# Substitutions in a minibinder against a Salinigranum TfoX domain protein

The target is the TfoX N-terminal domain-containing protein from Salinigranum.

Target sequence: MNPNTDESQQALRRAVDDLVMEWPGVSRKVMFGCPSYVADGVLFAVVSEQGLSLTRLTETQRARLERSHAVEPFEAGGRLVRKWATVRVEPTGLSPVERALRQSYEAAVV

Starting binder sequence: MLSPAEFERQRRVYKRAAVLMSRKIDARARSGDPAGRREARRLRRELDRLFRRYPEYADLAYRFMRIVLKDSAQ

Predicted starting complex, target first:
Amino acid sequence: MNPNTDESQQALRRAVDDLVMEWPGVSRKVMFGCPSYVADGVLFAVVSEQGLSLTRLTETQRARLERSHAVEPFEAGGRLVRKWATVRVEPTGLSPVERALRQSYEAAVV
Amino acid sequence: MLSPAEFERQRRVYKRAAVLMSRKIDARARSGDPAGRREARRLRRELDRLFRRYPEYADLAYRFMRIVLKDSAQ
């Protein structure tokens, strides 16, 4: 068992579930061992060991988030996905990023 | 439901697959180069070996990596 990685990711997943699973059209899938959140067939968020990745923010929305959080591209297999805005948040610190998470969701359901 | 040990194995397999897939795509981008084509074939064989050992992860890995590649090409 790898309790640090598994427990941290599960706790963040639960916190994100509590926020978004009530939103219309949202479902969660596990891809690559990462909880992935989809609305109407469109991916809008991923929880991984890198933190919370928001996949649908506009540049303006990303810039607003960057004023209060360190935002990094998502990394997979040595490849950077610069479009995805990844923030390291604790499960109890999810409130400050709720706006950005909702913005990513709203772009998925357009 | 996955046990903790299975969850961690799943993560390790995913990380390995992602590296192999990403490197293979980069090698194929150099396909005008014989070394690039040779490297792509080697990486495909490594991926095939990985997914013969863990066949339950192949479809998920390919689907996720397609999304990653689509968004990384923007």
């Amino acid at each position: 068992m790898n309790p640090n990685t598994d427990e941290s990711q599960q706790a963040l997943r639960r916190a994100v579930d509590d926020l978004v699973m009530e939103w219309p059209g949202v479902s969660r899938k596990v891809m690559f061992g990462c909880p992935s959140y989809v609305a109407d067939g469109v991916l809008f968020a991923v929880v991984s060991e890198q933190g919370l990745s928001l996949t649908r923010l506009t540049e303006t929305q990303r810039a607003r988030l960057e004023r209060s959080h360190a935002v990094e591209p998502f990394e997979a297999g040595g490849r950077l996905v610069r479009k995805w805005a990844t923030v390291r948040v604790e499960p109890t610190g999810l409130s400050p990023v709720e706006r950005a998470l909702r913005q990513s969701y709203e772009a998925a359901v357009v | 439901m996955l046990s903790p040990a299975e969850f961690e194995r799943q993560r390790r397999v995913y990380k390995r697959a992602a590296v192999l897939m990403s490197r293979k795509i980069d090698a194929r981008a150099r396909s005008g180069d014989p070394a690039g084509r040779r490297e792509a074939r080697r990486l495909r064989r490594e991926l095939d070996r990985l997914f013969r050992r863990y066949p339950e992860y192949a479809d998920l890995a390919y689907r996720f990596m397609r999304i990653v590649l689509k968004d990384s090409a923007q």

All structures and binding effects described here are computed predictions, not measurements.

## Ala18Tyr

With the starting binder as the reference, what does a large aromatic residue do at position 18 of helix 1?

Result: The predicted effect is negative. Ala18 only grazes the target's Phe32, Ala76 and Gly77. The variant cannot be placed reliably, but a tyrosine may be too large for that space.

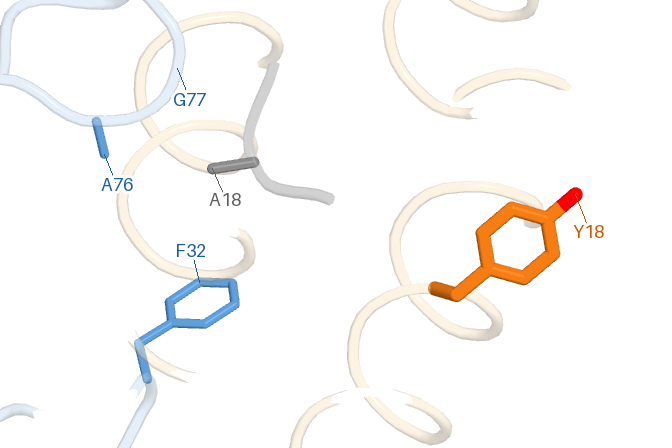
Ala18Tyr overlaid on the reference pose, with the old side chain gray, the new one orange, and target Phe32, Ala76 and Gly77 blue. Each close-up shows one of several predicted models, with close polar atoms joined by dashes; some don't hold up in repeat predictions, and the text doesn't count them.

## Asp71Met

What happens when Asp71, in helix 3, becomes a nonpolar methionine?

Result: The modelled interface deteriorates sharply. Asp71 rests against the target's Lys83 and Trp84, forming a salt bridge with the first and a hydrogen bond with the second. Methionine's placement is uncertain, but its uncharged side chain is a poor substitute in either role.

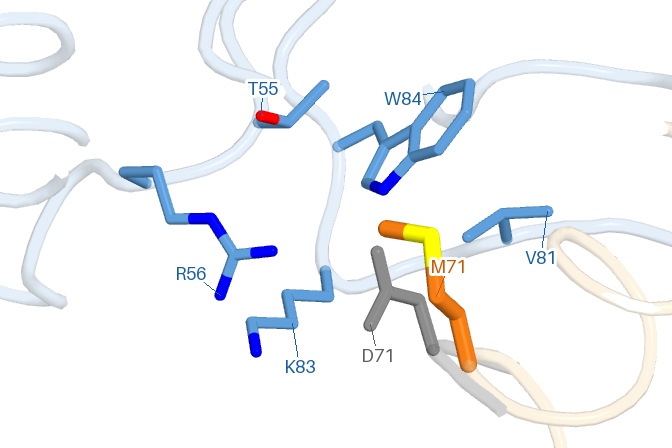
Asp71Met overlaid on the reference pose, near target Val81, Lys83 and Trp84.

## Ser22Asp

How does an acidic side chain fare at position 22 of helix 1?

Result: It is predicted to destabilize the complex. Ser22 hydrogen bonds to the target's Arg79 and to the backbone of its Gly77. No dependable pose emerges for the variant. Although aspartate could attract arginine, it cannot donate a hydrogen bond as serine's hydroxyl does, which may matter more.

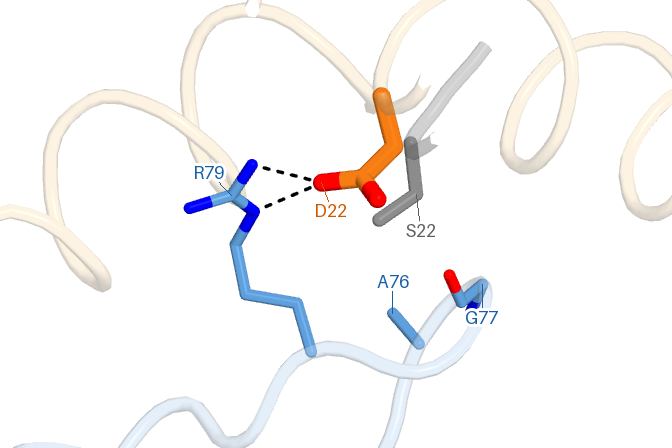
Ser22Asp beside target Ala76, Gly77 and Arg79.

## Ala61Phe + Phe64Met

What if helix 3 gains a ring at position 61 and gives one up at 64?

Result: The pair has a negative predicted effect. Ala61 lies against target Phe32, while Phe64 nestles among target Met31, Phe32, Phe74 and Trp84. The new arrangement is unresolved, so crowding at 61, poorer packing at 64 or both could be responsible.

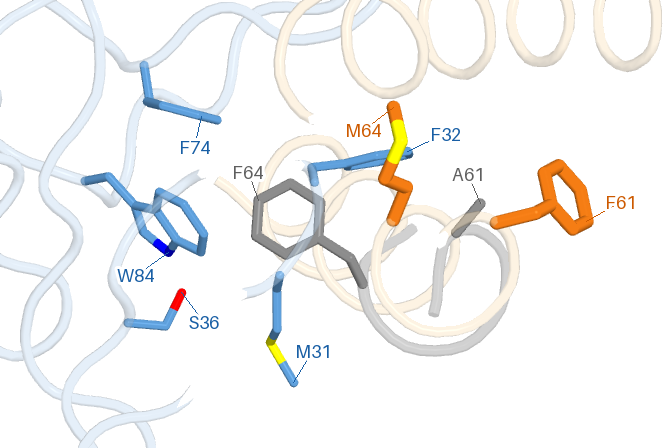
Ala61Phe + Phe64Met overlaid on the reference pose, with target Met31, Phe32, Phe74 and Trp84.

## Arg11Lys

Does it matter which basic residue occupies position 11 of helix 1?

Result: With lysine, the modelled interface deteriorates. Arg11 forms a salt bridge with target Glu49. Lysine keeps the charge, so arginine's longer reach or broader hydrogen-bonding group may count, though the variant's pose is too uncertain to tell.

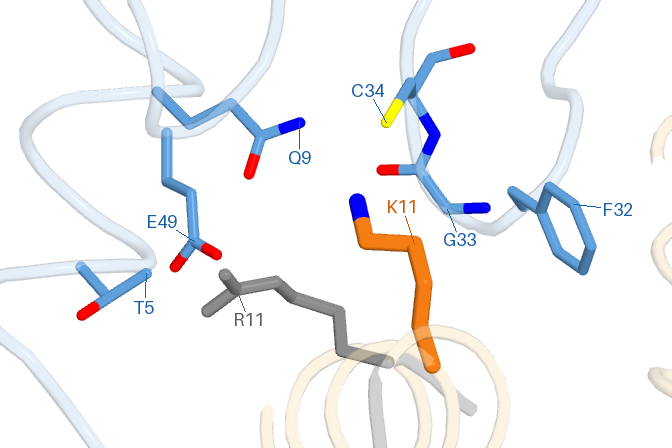
Arg11Lys overlaid on the reference pose, near target Gln9, Phe32 and Glu49.

## Val19Asp + Ile25Ala

What comes of replacing two branched hydrophobic residues in helix 1 with aspartate and alanine?

Result: The modelled interface improves, and this variant becomes the reference. Val19 sits against target Gly77, which Asp19 only brushes. Position 25 stays at the fringe of target Arg79, and the binder's Ile67 gains contact with target Leu43. That added packing may help, but neither substitution can be credited alone.

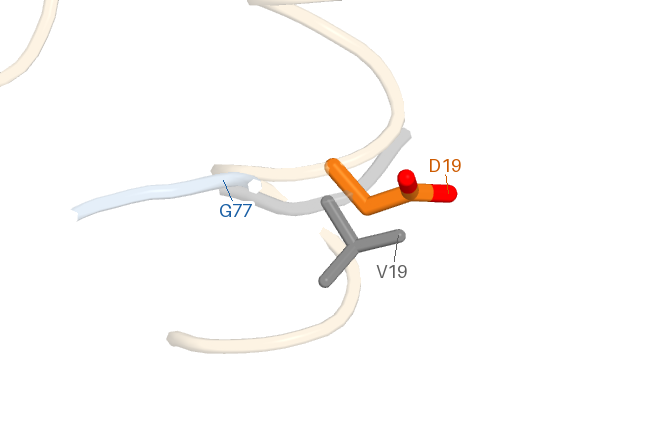
Val19Asp beside target Gly77.

## Asp71Arg

How does the complex respond to reversing the charge at binder position 71?

Result: The predicted effect is strongly negative, and no reliable pose is found. Arginine removes the carboxylate that engages target Lys83 and Trp84, and may repel the lysine. Taken with Asp71Met, this suggests that the site needs aspartate's charge and ability to accept hydrogen bonds.

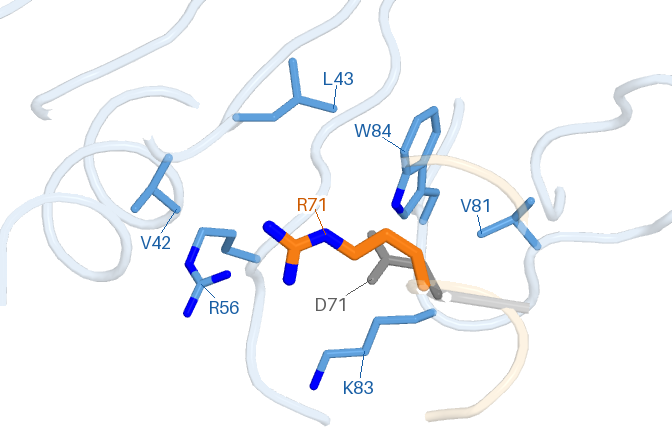
Asp71Arg near target Arg56, Lys83 and Trp84.

## Phe64Met

What does methionine at position 64 of helix 3 do on its own?

Result: It is predicted to destabilize the complex. In this reference, Phe64 touches target Met31, Phe74 and Trp84, and methionine loses Phe74. The binder's Gln10 also loses a hydrogen bond to the backbone of target Gly33. A flat ring probably fills this aromatic patch better than a flexible chain.

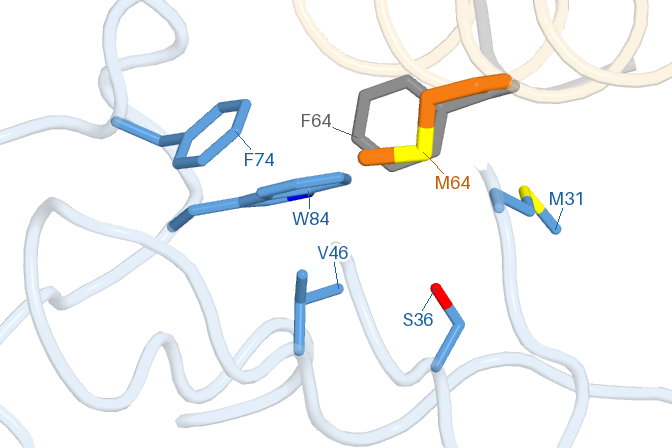
Phe64Met among target Met31, Phe74 and Trp84.

## Ala61Glu

Is glutamate suited to position 61 of helix 3?

Result: The modelled interface deteriorates severely. Ala61 meets target Phe32 with just a methyl group. The variant's geometry is uncertain, but burying a larger, charged group against that nonpolar ring would probably be costly.

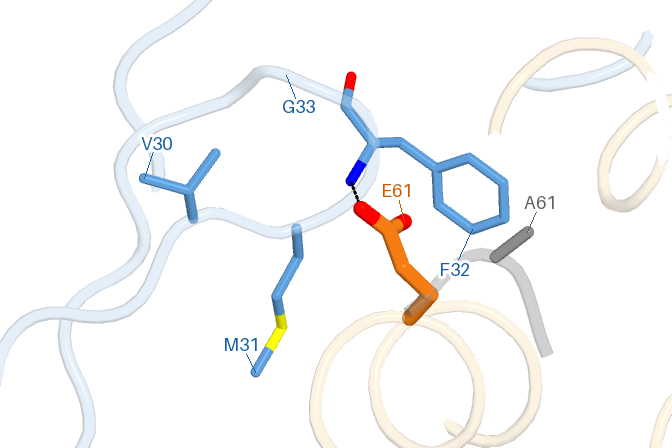
Ala61Glu beside target Met31, Phe32 and Gly33.

## Asp26Tyr + Ala61Met

What follows from combining tyrosine at position 26 of helix 1 with methionine at 61?

Result: Together they are predicted to destabilize the complex greatly. Tyrosine cannot keep Asp26's salt bridge to target Arg79, and methionine adds bulk where Ala61 meets target Phe32. Either could contribute, and there is no trustworthy pose to inspect.

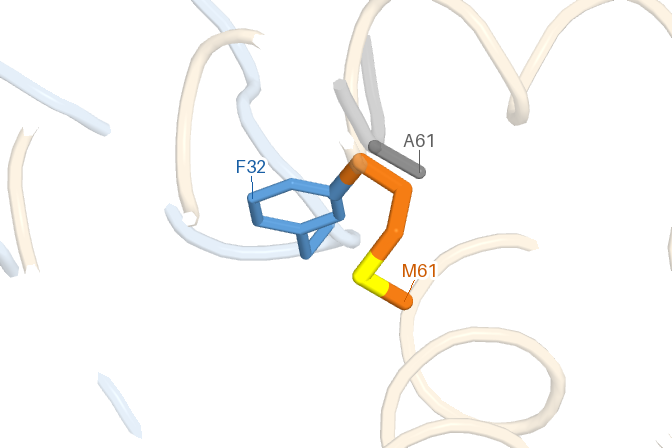
Ala61Met beside target Phe32.

## Phe7Arg

What happens when Phe7, early in helix 1, gives way to arginine?

Result: The predicted effect is positive, and Arg7 joins the reference. Phe7 merely leans on target Asp6, whereas arginine forms a salt bridge with it and touches target Gln10. Matching the acidic neighbour probably explains the gain. Meanwhile, binder Arg11 trades its salt bridge with target Glu49 for a hydrogen bond to target Gln9, and binder Gln10 loses its hydrogen bond to target Gly33.

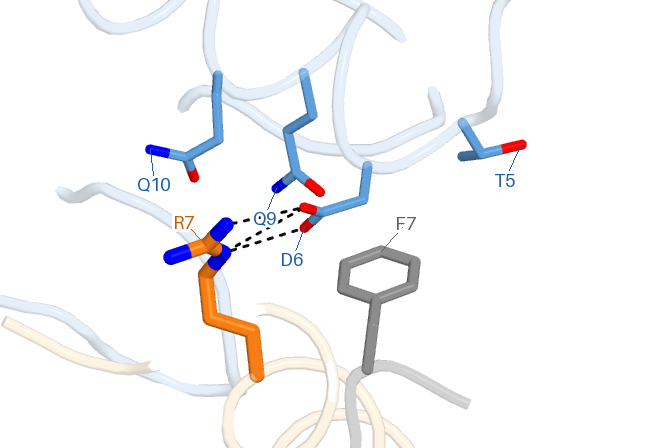
Phe7Arg near target Asp6, Gln9 and Gln10.

## Tyr14Phe + Asp26Tyr

How does helix 1 fare with phenylalanine at position 14 and tyrosine at 26?

Result: The modelled interface deteriorates. Tyr14 spans target Met31, Phe32 and Gly33, while Phe14 keeps only Phe32. Tyr26 hardly reaches target Arg79, and the salt bridge is gone. Binder Ala18 and Ser72 lose contact with target Phe32 and Arg79, respectively. Binder Gln10 gains packing with target Phe32 and hydrogen bonds to the Phe32 and Gly33 backbone, apparently too little to compensate.

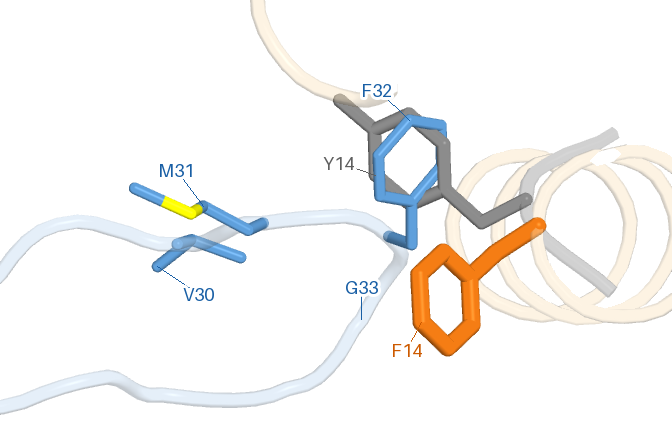
Tyr14Phe beside target Met31, Phe32 and Gly33.

## Gln10Ser

What does shortening the binder's Gln10, in helix 1, to serine do?

Result: The predicted effect is about neutral, and the reference keeps glutamine. Gln10 lies against target Gly33, which serine only skims, so this contact seems to contribute little.

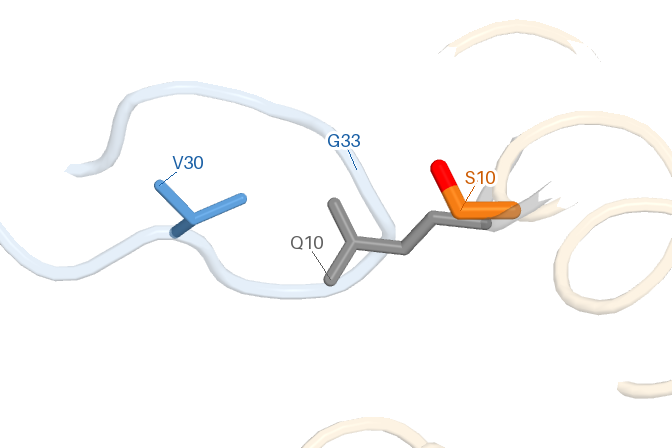
Gln10Ser near target Val30 and Gly33.

## Asp19His + Ser22Phe

What if positions 19 and 22, a turn apart in helix 1, both carry rings?

Result: The predicted effect is negative and large. His19, like Asp19, scarcely meets target Gly77. Phe22 lies against target Ala76, Gly77 and Arg79 but makes none of serine's hydrogen bonds. Binder Phe64 and Leu69 also lose contact with target Phe74 and Arg79, respectively. The missing hydrogen bonds are a plausible cause, though His19 may share responsibility.

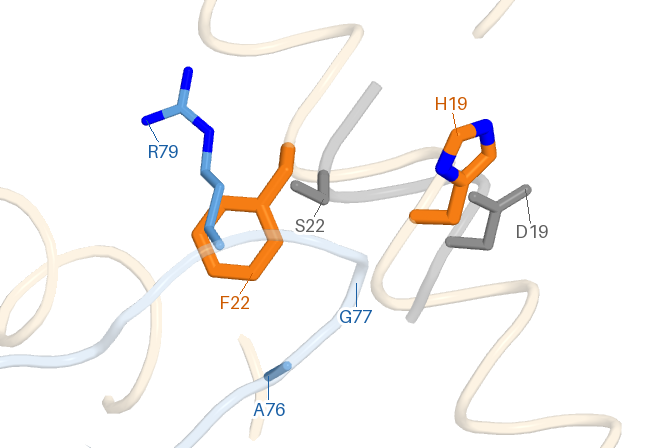
Asp19His + Ser22Phe beside target Ala76, Gly77 and Arg79.

## Gln10Tyr + Tyr14His

How do tyrosine at binder position 10 and histidine at 14 behave together?

Result: They are predicted to destabilize the complex. In the reference, Gln10 touches target Gly33, and Tyr14 covers target Met31, Phe32 and Gly33. Both replacements only graze Phe32, and binder Ala18 loses its packing there. Thinner coverage of this loop may outweigh a new contact between binder Phe64 and target Val46.

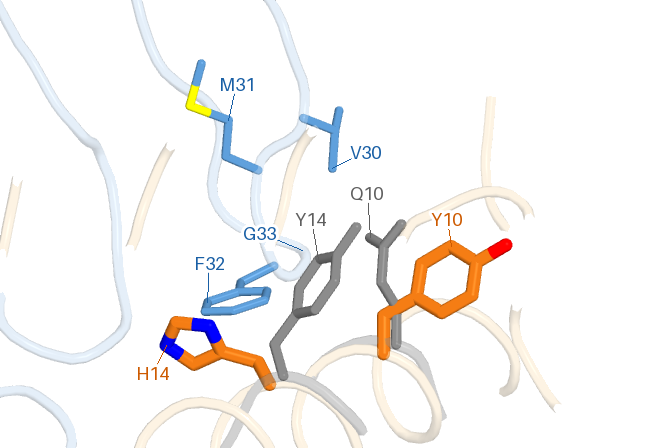
Gln10Tyr + Tyr14His near target Met31, Phe32 and Gly33.

## Leu60Gly

What is the effect of removing the side chain at position 60 of helix 3?

Result: The substitution is predicted to stabilize the complex and is carried into the reference. Leu60 has only glancing contact with target Val30 and Met31, as Gly60 does with target Phe32. Binder Phe64 gains target Val46, and Arg7 shifts its packing from target Gln10 to Asp6. Binder Arg11 loses its hydrogen bond to target Gln9, and Tyr14 its contact with target Gly33. Glycine usually weakens a helix, and these mixed changes do not clearly explain the gain.

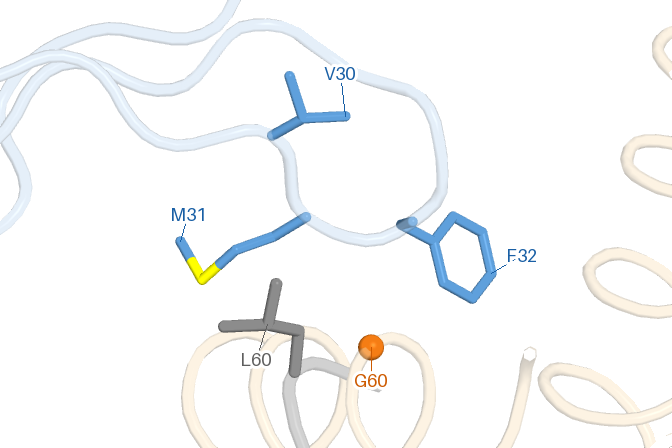
Leu60Gly beside target Val30, Met31 and Phe32.

## Gln10Arg + Phe64Tyr

What comes of adding a positive charge at binder position 10 and a ring hydroxyl at 64?

Result: The modelled interface deteriorates greatly. Gln10 is now at the margin of target Gly33, whereas Phe64 is surrounded by target Met31, Phe32, Val46, Phe74 and Trp84. A hydroxyl may be hard to bury there, but the variant has no dependable pose, and Arg10 could also contribute.

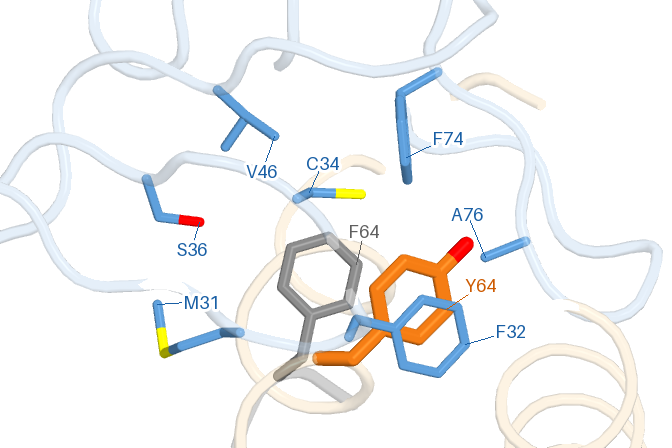
Phe64Tyr overlaid on the reference pose, among target Met31, Phe32, Val46 and Phe74.

## Tyr14Phe

What happens when the only change is removing the hydroxyl from the binder's Tyr14?

Result: The predicted effect is negative. Phe14 keeps tyrosine's contact with target Phe32 and adds Gly33, while binder Arg63 gains target Met31. These contacts do not explain the decline, although the comparison points to a role for the hydroxyl.

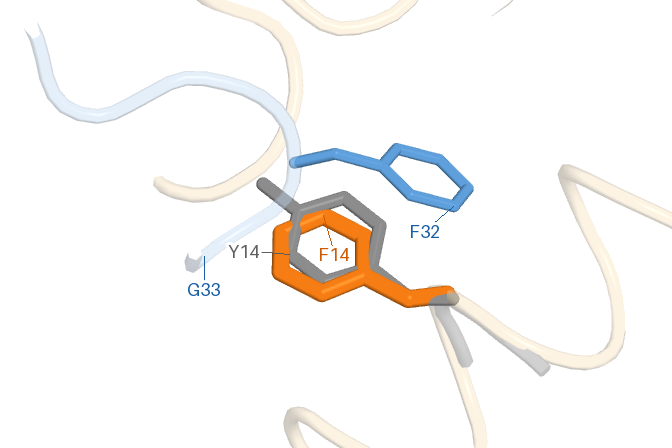
Tyr14Phe beside target Phe32 and Gly33.

## Phe7Arg + Val19Asp + Ile25Ala + Leu60Gly

The best design overall carries these four substitutions. Its interface is modelled with confidence and is predicted to be far better than that of the starting binder.

Final binder sequence: MLSPAERERQRRVYKRAADLMSRKADARARSGDPAGRREARRLRRELDRLFRRYPEYADGAYRFMRIVLKDSAQ

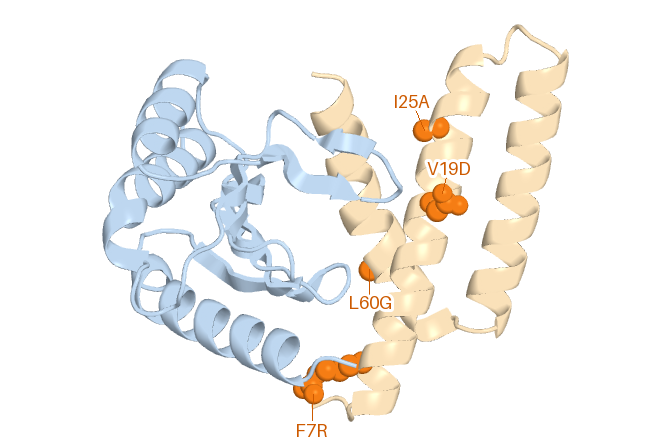
The whole final complex, with the target pale blue, the binder pale orange, and side chains that differ from the start as orange spheres.

What does this target want from a binder?

On helix 3, the predictions favor phenylalanine at position 64, seated in the target's hydrophobic patch of Met31, Phe32, Val46, Phe74 and Trp84, and aspartate at 71 to engage target Lys83 and Trp84. Around them, binder Met65, Ile67 and Val68 offer nonpolar surfaces to target Phe32, Leu43 and Trp84, respectively, while binder Leu69 and Ser72 rest against target Arg79.

On helix 1, they favor complementary charges. In the final model, binder Arg7, Arg11 and Asp26 form salt bridges with target Asp6, Glu49 and Arg79, respectively. They also favor serine at 22, hydrogen bonded to target Gly77 and Arg79, and tyrosine at 14 and alanine at 18 against target Phe32.

At the edge of the interface, the predictions favor glycine over leucine at 60, and Asp19 with Ala25 as a pair, while position 10 accepts glutamine or serine. They argue against replacing Asp71, Ser22 or Phe64, and even against the conservative Arg11Lys and Tyr14Phe. Bulk at 18 and negative charge at 61 are also disfavored. Large nonpolar residues at 61 and tyrosine at 26 look unpromising, though that evidence comes only from paired substitutions.